Engineer: What surface does the nanobody cover? The target is a DksA C4-type domain-containing protein from Streptomyces, possibly just one domain of it.

Target sequence: MLAVSERVTGLNGAPDQTIWHKPVGRIVDEWQNIACSAEEGILSPRAKEDVPIRLDRENEAWCPDCLNLHRQQRRATTQEPPR

Starting nanobody: QVQLQESGGGLVQAGGSLRLSCAKSGRTFGINIMGWFRQAPGKEREFVAAIFVYTGITNYADSVKGRFTILRDKGMNTAYLQMNSLEPEDTAVYYCAARDSRNSKSDEMDFWGQGTQVTVSS

Here is the predicted structure of the unmutated complex.
Amino acid sequence: MLAVSERVTGLNGAPDQTIWHKPVGRIVDEWQNIACSAEEGILSPRAKEDVPIRLDRENEAWCPDCLNLHRQQRRATTQEPPR
Amino acid sequence: QVQLQESGGGLVQAGGSLRLSCAKSGRTFGINIMGWFRQAPGKEREFVAAIFVYTGITNYADSVKGRFTILRDKGMNTAYLQMNSLEPEDTAVYYCAARDSRNSKSDEMDFWGQGTQVTVSS
Repeated sequence: MLAVSERVTGLNGAPDQTIWHKPVGRIVDEWQNIACSAEEGILSPRAKEDVPIRLDRENEAWCPDCLNLHRQQRRATTQEPPR
Repeated sequence: QVQLQESGGGLVQAGGSLRLSCAKSGRTFGINIMGWFRQAPGKEREFVAAIFVYTGITNYADSVKGRFTILRDKGMNTAYLQMNSLEPEDTAVYYCAARDSRNSKSDEMDFWGQGTQVTVSS
């Protein structure tokens, strides 16, 4: 899935975490809106990446709401009638 | 808009166990870290334990490693602190805290509970 990263700073020397979000729309004034919230976004985002749904690296996770929205969108697309 | 409420504090004998709970209410999303802090009389508030909500990775202060365990429920609305092998030095007010995902560039917590007293008698 095309995704944008959120980096979460660790506490008390814990390693940082990467949270993957579904982007919504274009970057405007270095701000990337994300699908899980009308209020949240990412300032000065890194390049979007095609991130696998099954993550196999430590310190990474999908935002659950973004992942659910992606799965809903895929189900709707695959349920269209045959031509 | 995030509200935190601690429960489960009380009086316990040294060597005993206690389980603290922290319920999150109001806004149910956008929290990326939950944690526990404590403050003993005349001392500064100190870090105890934290959990990264999305990854489940945990972190502990050295003074509680092996004795305390931070847990969360699968709904992400409640965090727990299981405290085993309690010592009189663990006596403090324990605070639940949470960090807003919009504050991703800060090492500070954004929301704090009122605190729950834990007293460990010898």

Analyst: A patch of strands and loops at the edge of a helix, taking in parts of target stretches Glu6 to His21, Ile34 to Ser44 and Glu58 to Asp65. Numbering is sequential along each chain, with no antibody scheme. Every structure and effect here is a model's prediction, and no binding was measured.

Engineer: Each step mutates the template, meaning the best binder so far. What about F29H, in CDR1?

Analyst: The starting design has no reliable placement on the target, so Phe29 has no known partners. The mutation is predicted to be neutral, and the placement stays uncertain.

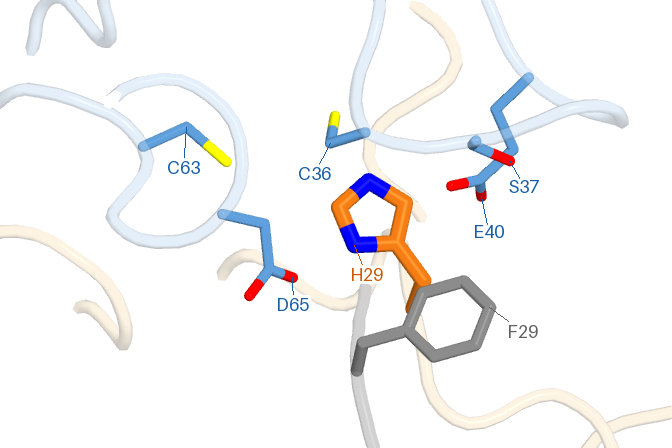
F29H near target Cys36, Glu40 and Asp65, with the old side chain gray, the new one orange and target residues blue. Only one of the repeated predictions is pictured each time, with dashes for its possible hydrogen bonds; only those that persist from model to model count as bonds in the text.

Engineer: And K105R, in CDR3?

Analyst: Lys105 likewise has no assignable contacts. Predicted binding is about the same. The positive charge is kept, and the pose remains unsettled.

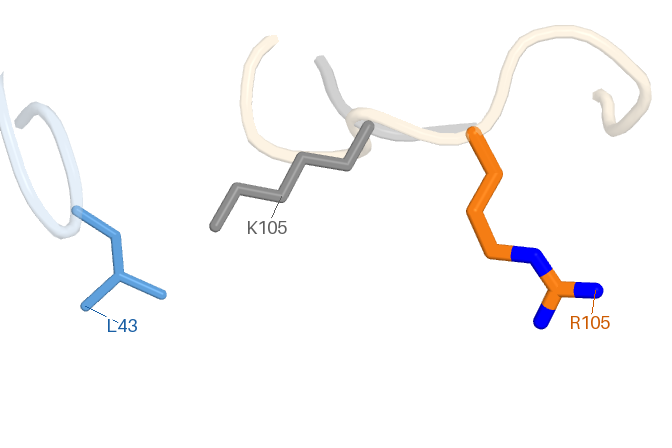
K105R beside target Leu43.

Engineer: What does G30N do in CDR1?

Analyst: What Gly30 touches is unclear. Adding a small polar side chain is predicted to be harmless, but no dependable interface emerges.

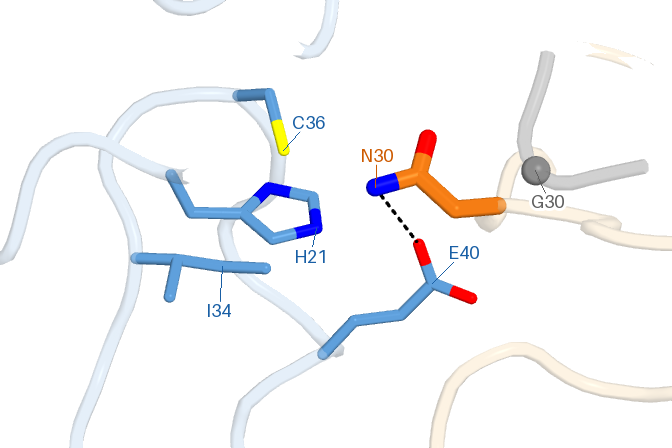
G30N with target His21, Ile34, Cys36 and Glu40.

Engineer: R99Y trades a CDR3 charge for a ring.

Analyst: Arg99 has no clear partner to lose. The trade is predicted to be neutral, and the tyrosine cannot be placed either.

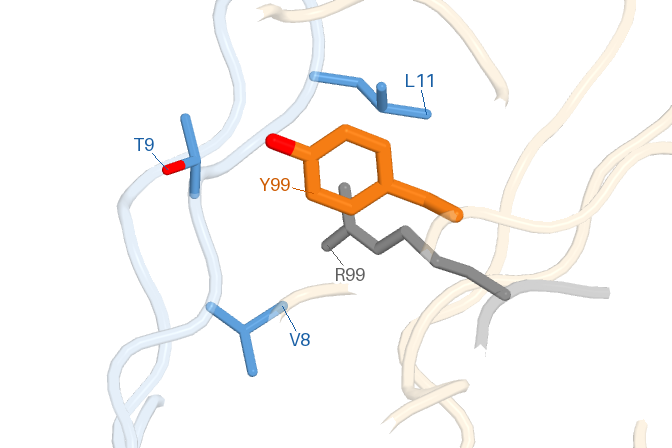
R99Y near target Val8, Thr9 and Leu11.

Engineer: How about Y54N, in CDR2?

Analyst: Tyr54's contacts are unknown, and predicted binding hardly changes. Asn54 does hydrogen-bond to target Glu6 and rest against His21, but that brings no advantage, so the template stays.

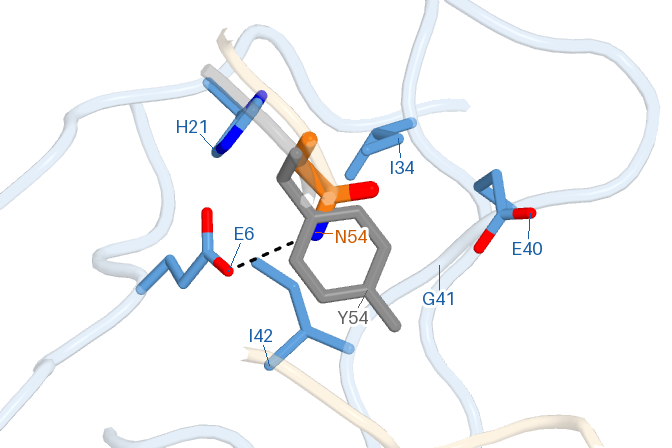
Y54N near target Glu6, His21 and Glu40, with the old binder laid onto the new pose.

Engineer: And I57A, in the same loop?

Analyst: Ile57 has no trustworthy contacts. Trimming it is predicted to be harmless, though with both poses uncertain that says little about its role.

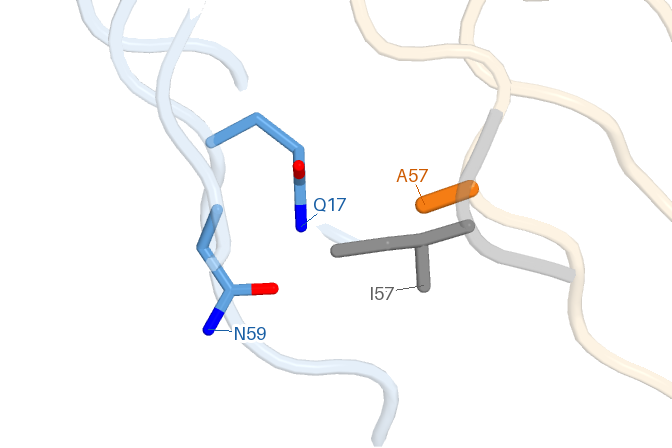
I57A beside target Gln17 and Asn59.

Engineer: What comes of S104N, in CDR3?

Analyst: Ser104's partners are undefined too. This polar exchange is predicted to be neutral and leaves the docking unresolved.

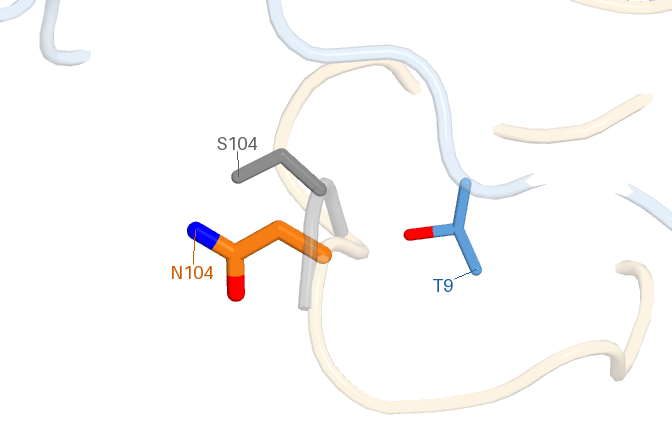
S104N near target Thr9, with the old binder laid onto the new pose.

Engineer: F52N removes a ring from CDR2.

Analyst: Phe52 cannot be located on the target, and predicted binding is weaker without it. The mutant has no reliable pose either, so contacts cannot explain the drop. The starting design remains the template.

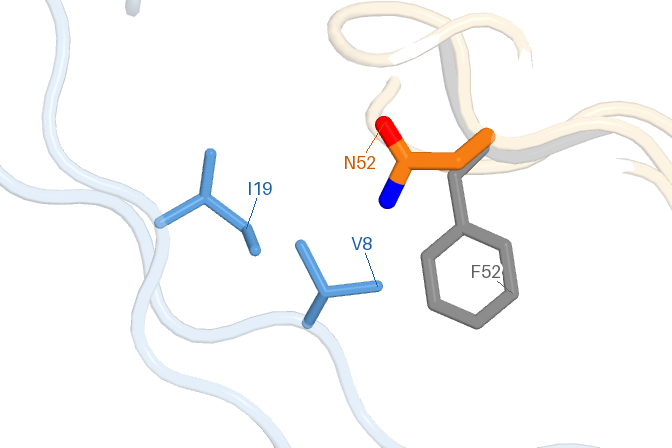
F52N near target Val8 and Ile19, with the old binder laid onto the new pose.

Engineer: What about N32R, in CDR1?

Analyst: Asn32 has no established contacts. The mutation is predicted to be highly beneficial and becomes the template. Arg32 forms salt bridges with target Glu6 and Glu40 and lies against Glu6 and Val8. A long cation linking acids distant in sequence probably anchors the nanobody, which now has a defined pose.

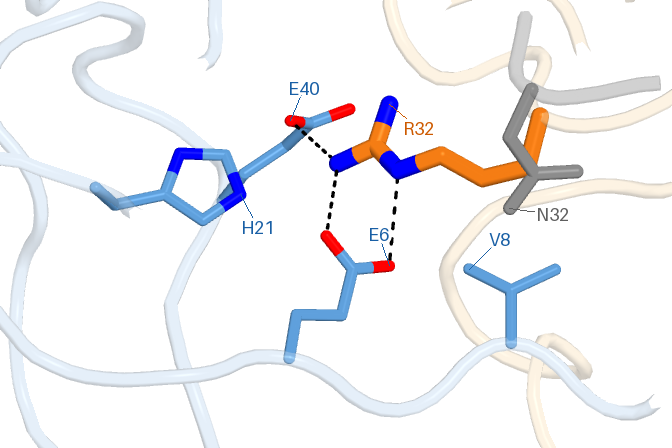
N32R among target Glu6, Val8, His21 and Glu40.

Engineer: Then R32T, at the same position?

Analyst: It replaces the arginine spanning those acids and Val8, and predicted binding is far weaker. Thr32 keeps only Val8. Binder Ser101 shifts its hydrogen bond from Glu40 to Glu6, and binder Arg102 pairs with Glu40, while binder Ser104 loses its backbone bond to target Thr9. Threonine, like asparagine, is short and uncharged, and the rearrangement apparently cannot compensate. Arg32 stays.

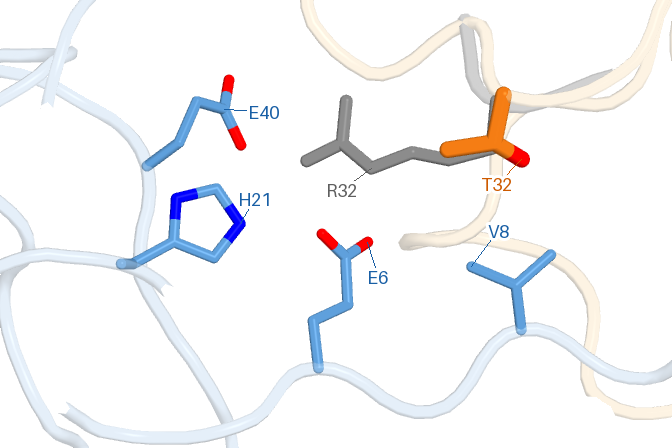
R32T with target Glu6, Val8 and Glu40.

Engineer: What does G30R do nearby?

Analyst: Gly30 only grazes target Glu40. Arginine here is predicted to be helpful and joins the template. It makes salt bridges to target Glu40 and Asp65, leans on Cys36, and hydrogen-bonds to Glu40 through its backbone. Reach and charge probably suit this acidic patch. Asparagine offers less reach and no charge, though it was tried before the pose settled.

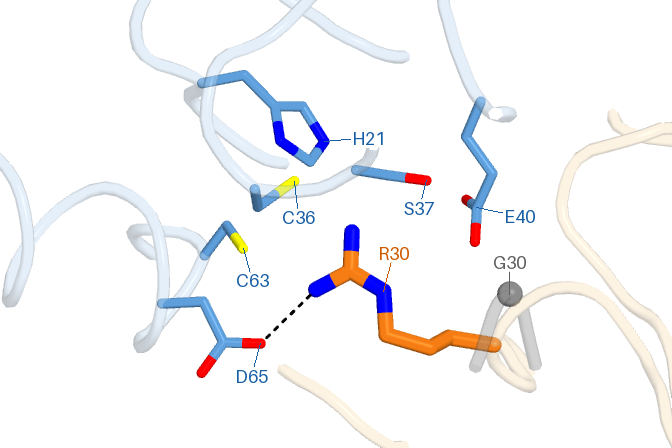
G30R with target Cys36, Glu40 and Asp65.

Engineer: F52W enlarges the CDR2 ring.

Analyst: Phe52 now nestles against target Val8, Gly10, Ala14 and Gln17. The enlargement is predicted to be deleterious, so it is dropped. Trp52 keeps those neighbors and adds Leu11, but binder Arg32 loses its close packing with Glu6. The extra bulk may nudge that anchor.

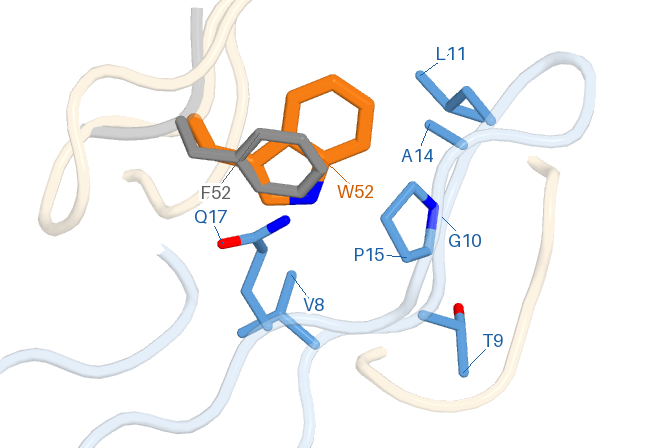
F52W with target Val8, Gly10, Leu11, Ala14 and Gln17.

Engineer: And Y54M?

Analyst: Tyr54 rests on target Ile19 and Pro64. Predicted binding is essentially unchanged, and the template keeps tyrosine. Met54 holds both contacts and adds Cys63, while binder Thr55 meets target Ala61 and binder Asn59 bonds to the backbone of target Asn12. A flexible nonpolar chain seems to cover this spot as well as a ring.

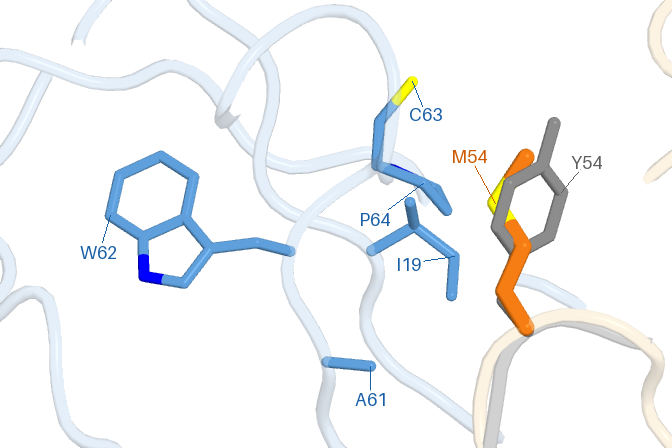
Y54M beside target Ile19, Cys63 and Pro64.

Engineer: How does R99K fare?

Analyst: Arg99 hydrogen-bonds to the backbone of target Thr9. The swap is predicted to be neutral and is not kept. Lysine makes the same bond, so either donor seems adequate. Binder Arg32 picks up target Ile19, and binder Ser104 gains Glu6 and Val8 but loses a bond to Thr9.

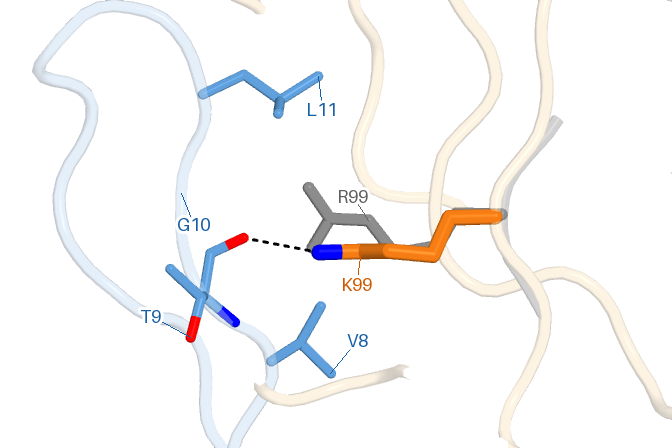
R99K near target Val8, Thr9 and Gly10.

Engineer: F29Y adds a hydroxyl in CDR1.

Analyst: Phe29 lies across target Glu39 and Glu40. The addition is predicted to be harmless, without displacing the template. Tyr29 covers the same residues, and its hydroxyl finds no evident partner.

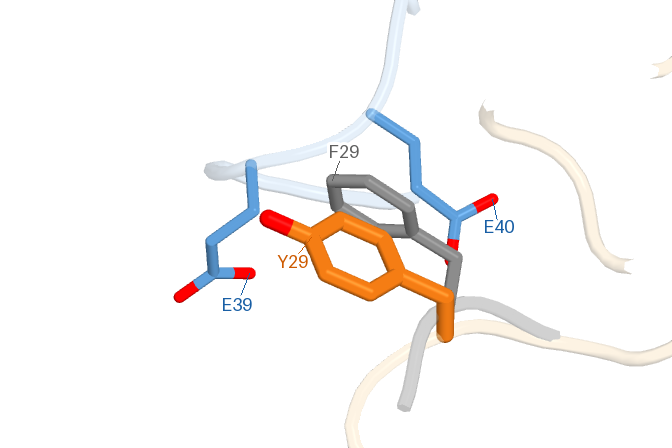
F29Y against target Glu39 and Glu40.

Engineer: What about N59I, in the binder's CDR2?

Analyst: Binder Asn59 hydrogen-bonds to the backbone of target Leu11 and touches Ala14. Predicted binding is stronger, making this the new template. Ile59 gives up the bond and keeps Ala14, while binder Arg32 gains target Ile19 and binder Met109 leaves Leu11. A nonpolar side chain may suit alanine's methyl group better, though the contacts only partly explain the gain.

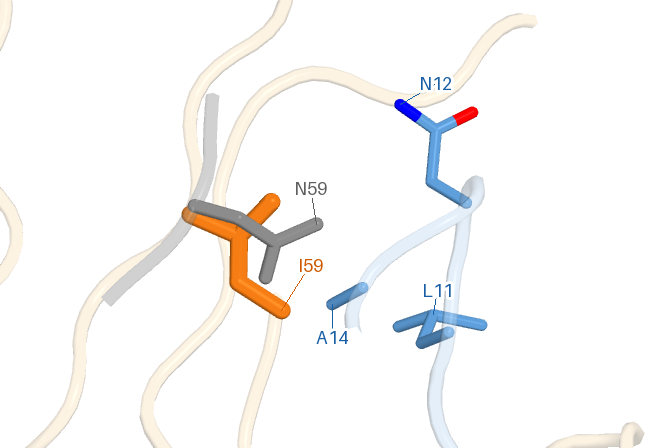
N59I with target Leu11, Asn12 and Ala14.

Engineer: And F52P?

Analyst: Phe52 still covers target Val8, Gly10, Ala14 and Gln17. Proline is predicted to be very harmful and is rejected. It touches only Gln17, and binder Arg32 loses Ile19, although Met109 regains Leu11. Proline probably leaves the ring's space empty and may strain the backbone.

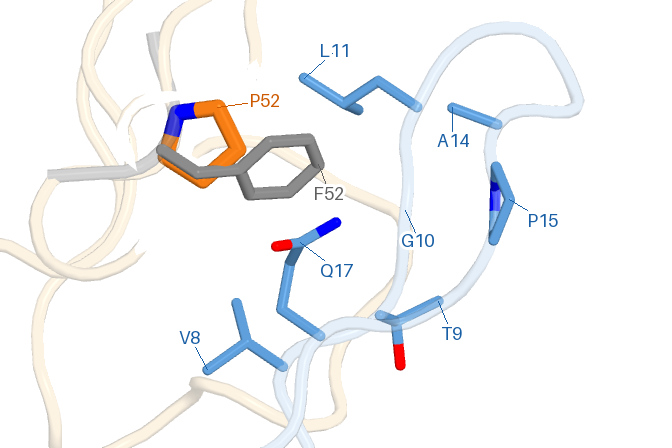
F52P with target Val8, Gly10, Ala14 and Gln17.

Engineer: Which design comes out best overall?

Analyst: The one carrying G30R, N32R and N59I. Its predicted binding is far stronger than the start's, and its interface is modelled with confidence.

Final nanobody: QVQLQESGGGLVQAGGSLRLSCAKSGRTFRIRIMGWFRQAPGKEREFVAAIFVYTGITIYADSVKGRFTILRDKGMNTAYLQMNSLEPEDTAVYYCAARDSRNSKSDEMDFWGQGTQVTVSS

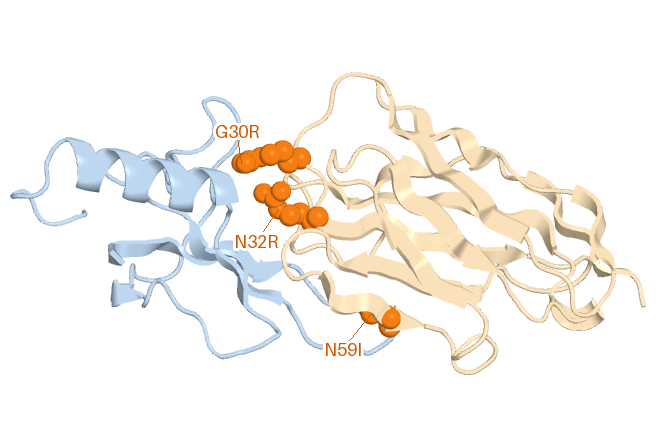
The final complex, target pale blue and binder pale orange, with side chains that differ from the start as orange spheres.

Engineer: So what does this target want from a binder?

Analyst: The predictions favor long, positive side chains in CDR1, above all Arg32 between target Glu6 and Glu40, then Arg30 reaching Glu40 and Asp65. Binder Arg27 also pairs with target Glu39. In CDR2 they favor phenylalanine at 52, over target Val8, Gly10 and Ala14, and nonpolar isoleucine at 59, against Ala14. Binder Arg99, Ser104 and Lys105 hydrogen-bond along the target loop around Thr9, although substitutions at 104 and 105 were tried only without a reliable pose. Tyrosine at 29, methionine at 54 and lysine at 99 appear tolerated. The predictions argue against short, uncharged residues at 32, and against replacing Phe52 with something smaller and polar, something bulkier, or proline.